Designing a Minibinder Against Elongation Factor P

The target is bacterial elongation factor P, a protein that helps ribosomes translate runs of proline.

Target sequence: MVSASEIRVGQIIKLKGALWKVIEAEVKARTAQFSSHTYIKLQNLKTFHTMELRVSPEEKFEDVEVEQIEMDYLYTDGKNFYFMHPETYEQFEIPSSMIGEFKDFLKEGMKVKIEVYEGNPIGVVIPESVELKVVSTGSGIRGDSDATWKSATLENGMEILVPQFIKEGDIVKVSPRTKEYIERVSK

The starting binder has 64 residues: GRERNAEIAKKLEERLQRKYPDSKVKVAIFYFPEGPIYVVYIRDPDGDLSIHHLNKEEALKILQ

A model of the two together, with the target as the first chain:
């Protein structure tokens, strides 16, 4: 149990039979009618719907500990994605809907953090960057090198814009969230 | 059926575990309309991981 005043952004709570991630939490200034109160904004981990609460700082919530377990990506049948726990070798089935667009960045053997509650996967932690090999680049158009980008095809089939200095064979960091080039990984 | 495919996966795991005694070998089986796929997971002591996908014919060749 945790009080509303102790709640932090990123914490997971159980409420009304569902798991919610705290995405905003702040104590509101006291008014003539009330002592201080706490504003909490929650996002449902499965539906992504948000809910806002205004409660006393003493209001109690059931916090849950969600394990983040790095697992090894094995295989997909297109509908489900299969992972192996690195210590127990148990296999976990994760539906495509839970993976979302991150599926395009998965490589066999890649370590992925899986959020697990009571033995069940409930989410996937999308990394800030994924390293991908450049398999080809387009011809750049001549111009100011600082302003000029060119197309690159990555090993997963994605096409992105990269700086002119990027060459075939380079490894680049790409954001799965924005699908944009971040930086070149040193050779 | 499934019982024979599971036996193949188990024999494949045992054979590869003996071949790579210092590594951790696991074989997972996945069923598709085209037949089973055997996913071979080999983790070396230094942490390097390799994953191989074998159809039934390839798996049986290794067991010969």
């Amino acid at each position: 149990m945790v009080s509303a005043s102790e709640i932090r952004v990123g914490q997971i709570i159980k409420l009304k039979g569902a798991l919610w991630k705290v995405i905003e939490a702040e104590v509101k200034a006291r008014t003539a009618q009330f002592s201080s109160h706490t504003y909490i904004k929650l996002q449902n981990l499965k539906t992504f719907h948000t809910m806002e609460l205004r409660v006393s700082p003493e209001e109690k919530f059931e916090d849950v500990e969600v394990e983040q377990i790095e697992m090894d990506y094995l295989y997909t049948d297109g509908k489900n994605f299969y992972f192996m726990h690195p210590e127990t070798y148990e296999q976990f089935e994760i539906p495509s809907s839970m993976i979302g667009e991150f599926k395009d960045f998965l490589k066999e053997g890649m370590k992925v953090k899986i959020e697990v509650y009571e033995g069940n996967p409930i989410g996937v932690v999308i990394p800030e960057s994924v390293e991908l090999k450049v398999v080809s680049t387009g011809s750049g158009i001549r111009g100011d090198s600082d302003a000029t980008w060119k197309s690159a095809t990555l090993e997963n089939g994605m096409e992105i814009l990269v700086p002119q200095f990027i060459k075939e064979g380079d490894i680049v960091k790409v954001s799965p969230r924005t699908k944009e080039y971040i930086e070149r990984v040193s050779k | 059926g499934r019982e024979r495919n599971a036996e193949i996966a188990k024999k494949l795991e045992e054979r590869l575990q003996r071949k790579y005694p210092d590594s951790k070998v696991k074989v997972a089986i996945f069923y598709f309309p085209e037949g089973p796929i055997y996913v071979v997971y080999i983790r070396d002591p230094d942490g390097d991981l390799s994953i191989h996908h074998l159809n039934k014919e390839e798996a049986l060749k290794i067991l010969q």

The site is a patch of target strands bearing D72, L74, Y75, Y82, M84, Y89 and K111, with E108 and G109 in a neighboring stretch. The binder meets it mainly with its own strands. All structures and binding outcomes here are computer predictions, not measurements. Each variant is compared with the parent, meaning the best design up to that point, and mutations are always in the binder.

Q: K61, in the binder's second helix, has no lasting contact with the target. What consequence does K61E have for predicted binding?

A: Essentially none, and the parent stays. E61 also makes no lasting contact, which probably explains why reversing the charge matters so little.

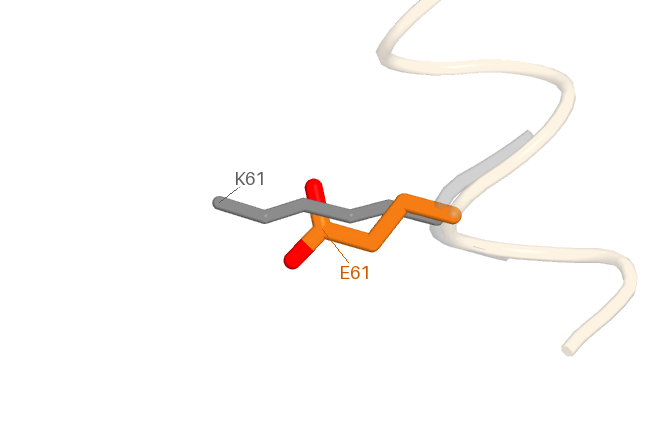
K61E, with the old side chain in gray and the new in orange; target residues, blue in these close-ups, are too distant to appear. The close-ups each come from a single predicted structure, whose polar contacts are dashed; the text counts only contacts that most of the models share.

Q: The binder's H53, in strand 4, lies against target Y75 and E108 and hydrogen bonds to E108 and the L74 backbone. Would you expect H53Y to help the binder engage?

A: No, it is predicted to hinder engagement and is dropped. The model cannot place this variant reliably. Tyrosine may be too long to keep histidine's close polar contacts.

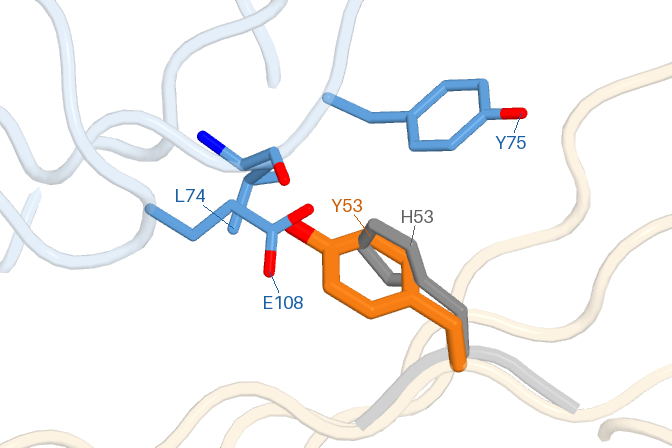
H53Y laid onto the parent's pose, beside target L74, Y75 and E108.

Q: Also in strand 4, the binder's I51 rests on target L74 and G109. Does I51L improve predicted binding, or is it a liability?

A: It improves it, and this variant becomes the parent. L51 touches target L74 and E108, while binder H53 loses its hydrogen bond to the L74 backbone. Leucine branches farther from the main chain and may fit this surface better, though the contacts alone do not explain the gain.

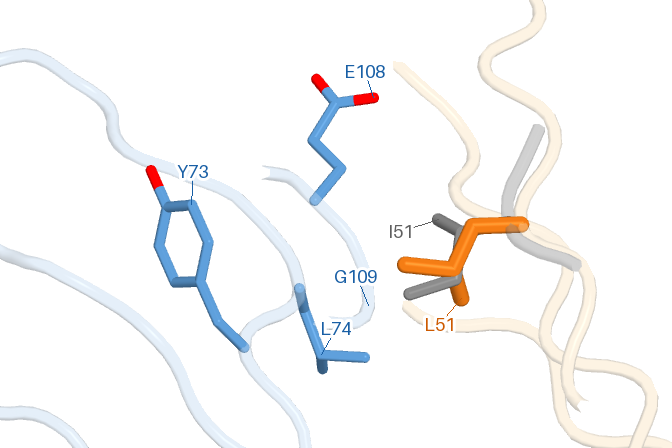
I51L with target Y73, L74, E108 and G109.

Q: The binder's Y31, in strand 2, makes no steady contact with the target. Is Y31E worth synthesizing if the goal is tighter binding?

A: Probably not; predicted binding looks unchanged, so Y31 stays. E31 does not engage the target either. Binder H53 regains its bond to the target L74 backbone, without evident benefit.

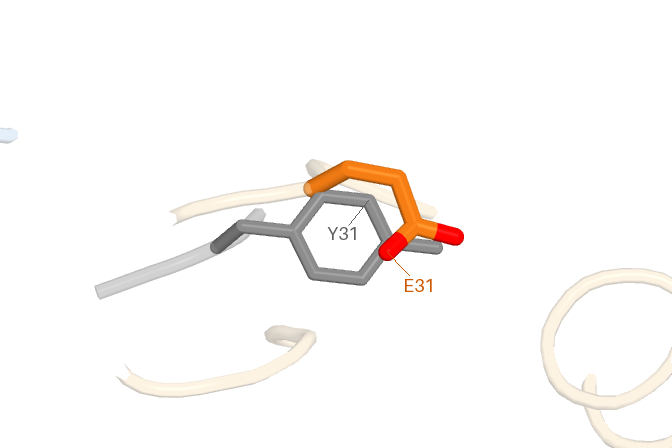
Y31E, with no target residue near enough to draw.

Q: In strand 3, the binder's Y41 hydrogen bonds to target D72 and nestles against D72, L74, M84 and Y89. Does Y41I tend to improve or spoil modelled binding?

A: It tends to spoil it, and Y41 is retained. No dependable bound arrangement emerges. Isoleucine is hydrophobic but lacks both the broad ring and the hydroxyl, so it probably cannot serve this partly oily, partly acidic patch.

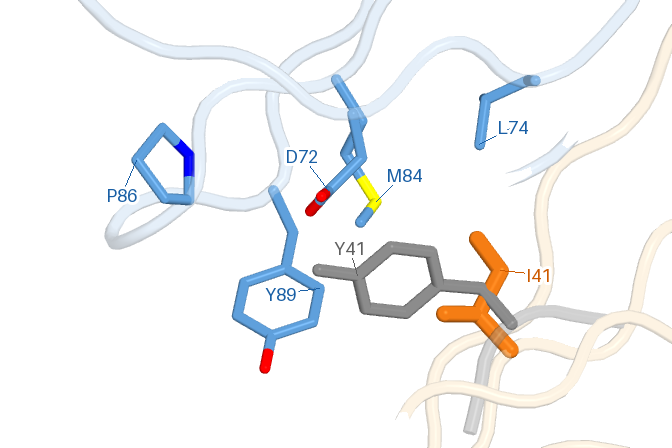
Y41I with target D72, L74, M84, P86 and Y89.

Q: In the parent carrying L51, the binder's helical K61 still has no regular target partner. Is K61E predicted to be better, worse or the same here?

A: About the same, and it is not adopted. The glutamate likewise stays clear of the interface.

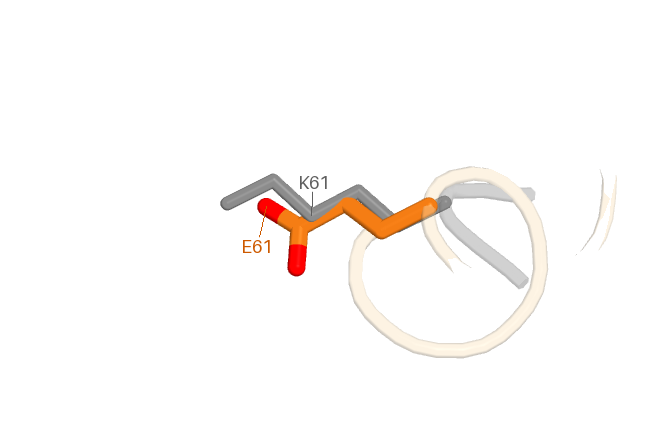
K61E, with no target residue within drawing range.

Q: The binder's Y41 spans target L74, M84 and Y89 and hydrogen bonds to D72. What consequence does Y41V have for binding?

A: Predicted binding becomes weaker, so the parent stands. The variant's position on the target is uncertain. Like isoleucine, valine suggests that a shorter aliphatic group is not enough, although neither mutation separates the value of the ring from that of the hydrogen bond.

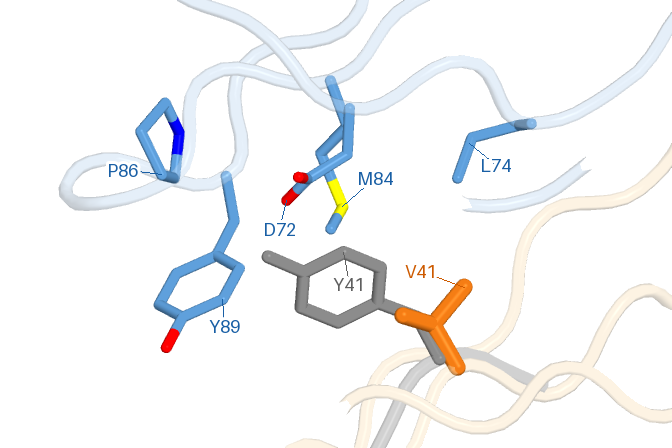
Y41V with target D72, L74, M84, P86 and Y89.

Q: The binder's H53 currently touches target Y75 and E108 and hydrogen bonds to E108. Would you expect H53N to help engagement?

A: No, modelled engagement seems unaffected, and histidine stays. N53 keeps the Y75 contact and the E108 hydrogen bond, though it no longer packs against E108. Taken with H53Y, this suggests that a compact hydrogen-bonding group matters more than a ring.

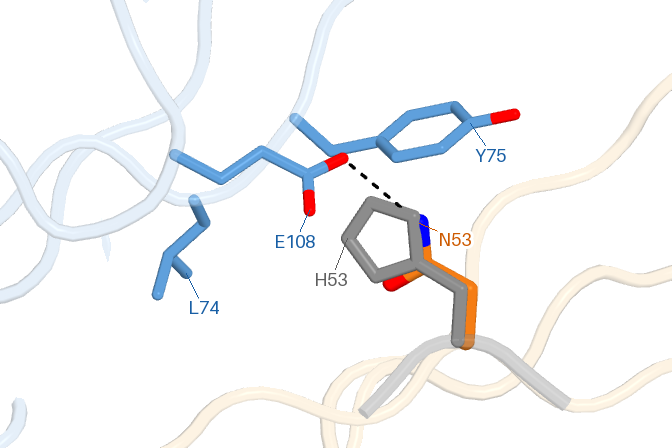
H53N with target L74, Y75 and E108.

Q: The binder's L49, in strand 4, leans on target D72 and G109. Does L49A improve binding, or is it a liability?

A: Neither; it is predicted to be about neutral and is not kept. A49 touches D72 but not G109. Elsewhere, binder R43 meets target P86, and the backbone of binder G47 hydrogen bonds to target K111. Either leucine's bulk adds little or these new contacts compensate.

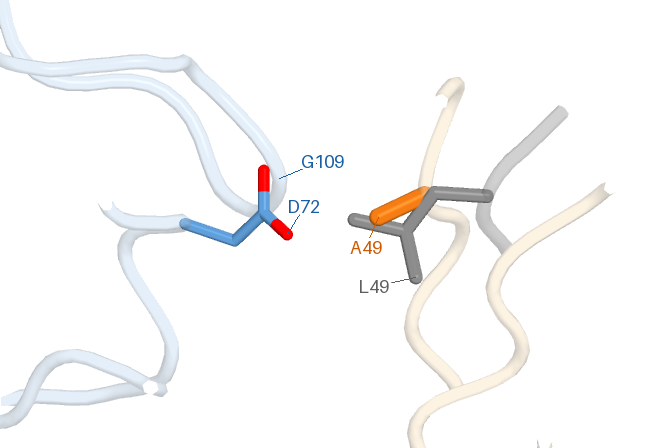
L49A with target D72 and G109.

Q: In strand 1, the binder's K24 lies against target Y89. Is K24L worth synthesizing for tighter binding?

A: No, it is predicted to bind worse and is set aside. The model finds no convincing way to dock it. Lysine's long chain and positive charge may suit the aromatic ring and nearby acidic surface better than leucine does, but the cause is uncertain.

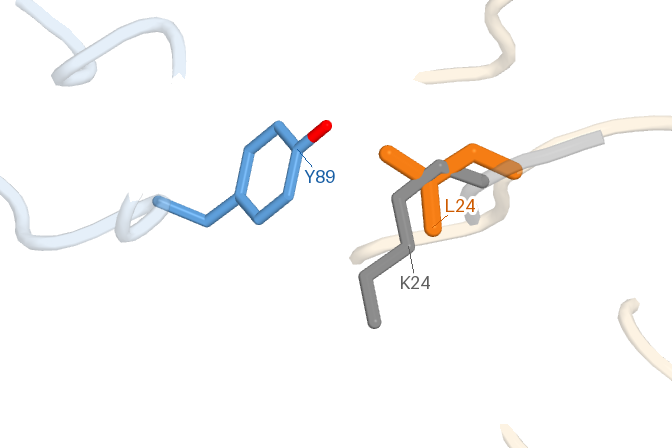
K24L beside target Y89.

Q: The binder's R43, in strand 3, forms a salt bridge with target D72 while sitting near the positive target K111. Does R43Y tend to improve or spoil binding?

A: It is predicted to spoil it badly, and arginine stays. No trustworthy complex is obtained. Tyrosine would remove any repulsion from K111, but losing the salt bridge and introducing a rigid ring probably cost much more.

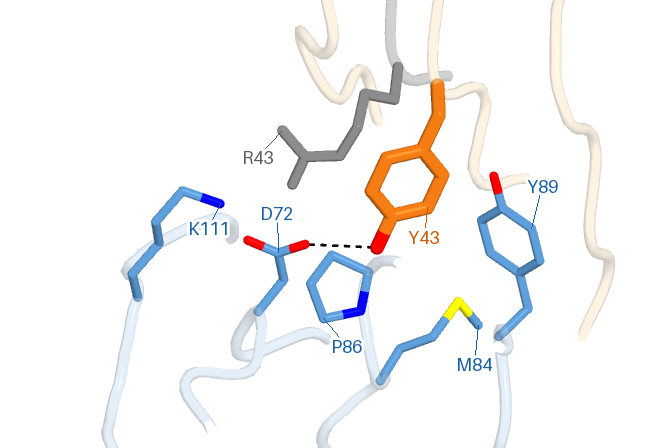
R43Y with target D72, M84, P86, Y89 and K111.

Q: The binder's A28, in a loop just before strand 2, only grazes target L74 and Q91. Is A28P better, worse or the same as the parent?

A: Far better in the prediction, and it becomes the new parent. P28 itself only brushes target L74, M84 and Q91, but the contacts around it shift. Binder F30 gains target L74 and Q91, and binder F32 gains Y82. Meanwhile, binder K24, K26 and V39 lose contact with target Y89, M84 and Y75, respectively. Proline restricts the backbone, so it may hold the adjoining strand in a shape that seats F30 better.

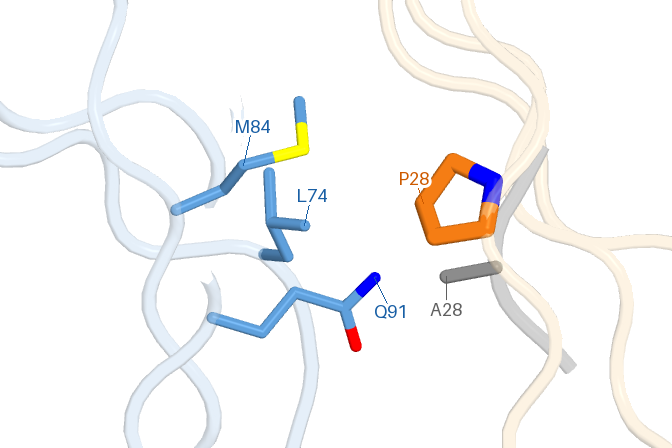
A28P with target L74, M84 and Q91.

Q: In the loop after strand 2, the binder's F32 presses against target Y75, D77 and Y82. What consequence does F32T have for binding?

A: Predicted binding becomes stronger, and the mutation is carried forward. T32 merely skims Y75. Binder K26 recovers target M84, binder L51 trades target E108 for G109, and binder F30 loses target Q91. A small polar residue may suit the neighborhood of acidic D77 and let the strands settle, though the contacts give no clear explanation.

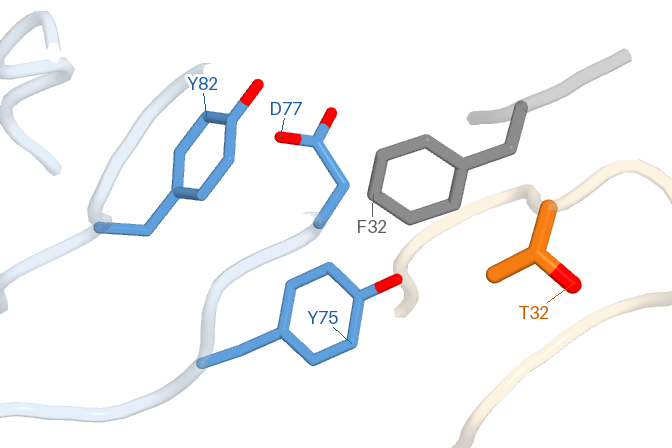
F32T with target Y75, D77 and Y82.

Q: The binder's L49 still rests against target D72 and G109. Would you expect L49E to help engagement?

A: No, it is predicted to hinder engagement severely and is discarded. E49 forms a salt bridge with target K111 but brings its negative charge close to target D72. Binder Y41 loses its hydrogen bond and packing with D72, and binder K26 loses target M84. New hydrogen bonds from binder R43 to target Y89 and the P86 backbone do not make up for this, nor does firmer contact between binder T32 and target Y75. Since alanine was tolerated earlier, charge repulsion is a likelier cause than the loss of leucine.

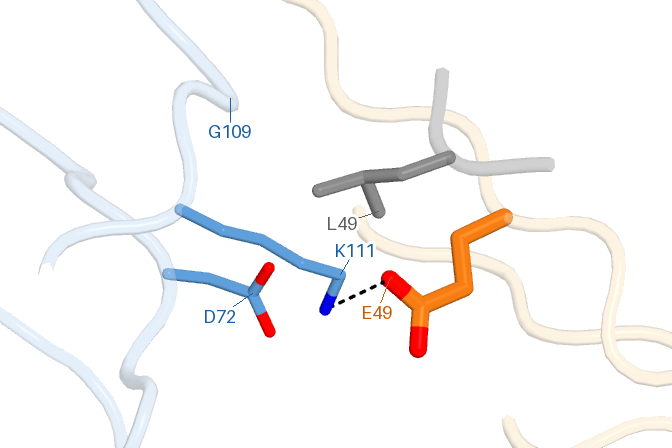
L49E with target D72, G109 and K111.

Q: With P28 and T32 now nearby, the binder's Y31 still lacks a steady target contact. Does Y31E improve binding, or is it a liability?

A: Neither; it is modelled as roughly neutral, and the parent stays. E31 finds no partner. Binder P28 settles against target M84 and binder Y41 against target Y89, with no clear effect overall.

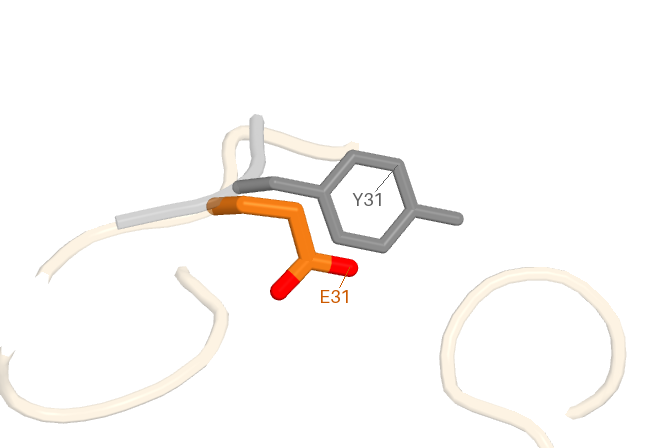
Y31E, with the target too far away to be drawn.

Q: The binder's K61 remains out of steady contact in this parent too. Is K61E worth synthesizing for tighter binding?

A: Probably not; computed binding again looks unchanged, and lysine stays. With E61 also unengaged, the target appears indifferent to which charge sits here.

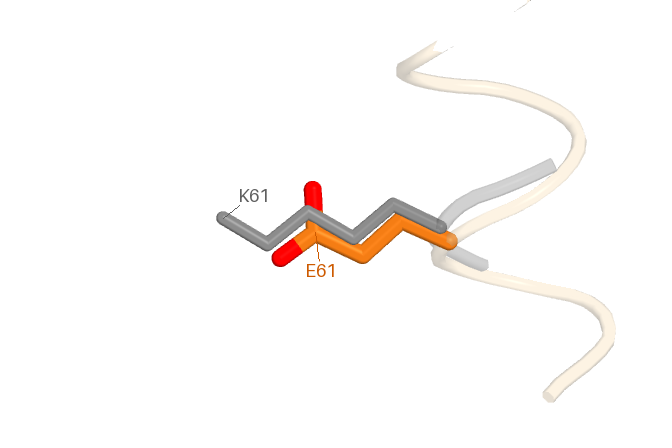
K61E, shown without target residues because none is close.

Q: The binder's F30, in strand 2, fits against target L74, Y75 and Y82. Does F30Y tend to improve or spoil binding?

A: It tends to spoil predicted binding, so phenylalanine is kept. Y30 holds on to Y75 but loses L74 and Y82, although binder Y41 gains target Y89. The added hydroxyl probably fits poorly in this hydrophobic cluster and displaces the ring.

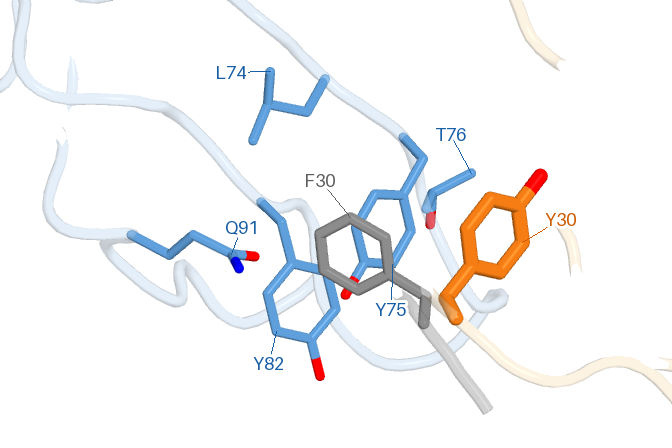
F30Y with target L74, Y75, T76, Y82 and Q91.

The best design overall carries I51L, A28P and F32T. It is predicted to bind far better than the starting design, and its interface is modelled with confidence.

Final sequence: GRERNAEIAKKLEERLQRKYPDSKVKVPIFYTPEGPIYVVYIRDPDGDLSLHHLNKEEALKILQ

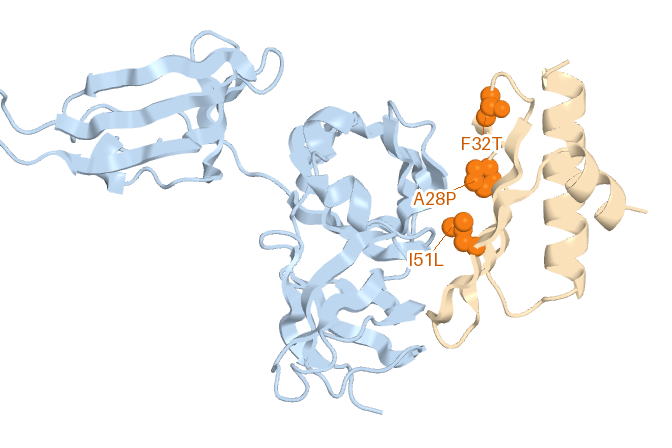
The whole final complex, with the target in pale blue, the binder in pale orange and the side chains that differ from the start as orange spheres.

The predictions favor a binder that covers the target's hydrophobic patch. That means phenylalanine rather than tyrosine at binder position 30 against target L74, Y75 and Y82, and leucine at 51 against L74 and G109. Binder K26 lies across target M84 and Y89, though it is never varied. On either side of F30, proline at 28 and the small, polar threonine at 32 are preferred, even though both touch the target only lightly.

The target's acidic residues call for complementary partners: binder Y41 to hydrogen bond with D72 while covering M84, binder R43 to form a salt bridge with D72, and a compact donor at 53, histidine or asparagine, for E108. Position 49 accepts leucine or alanine, but glutamate beside target D72 is strongly disfavored. The predictions also argue against isoleucine or valine at 41, tyrosine at 43 or 53, and leucine in place of K24. Binder positions 31 and 61 lie outside the interface, and glutamate at either leaves predicted binding about the same.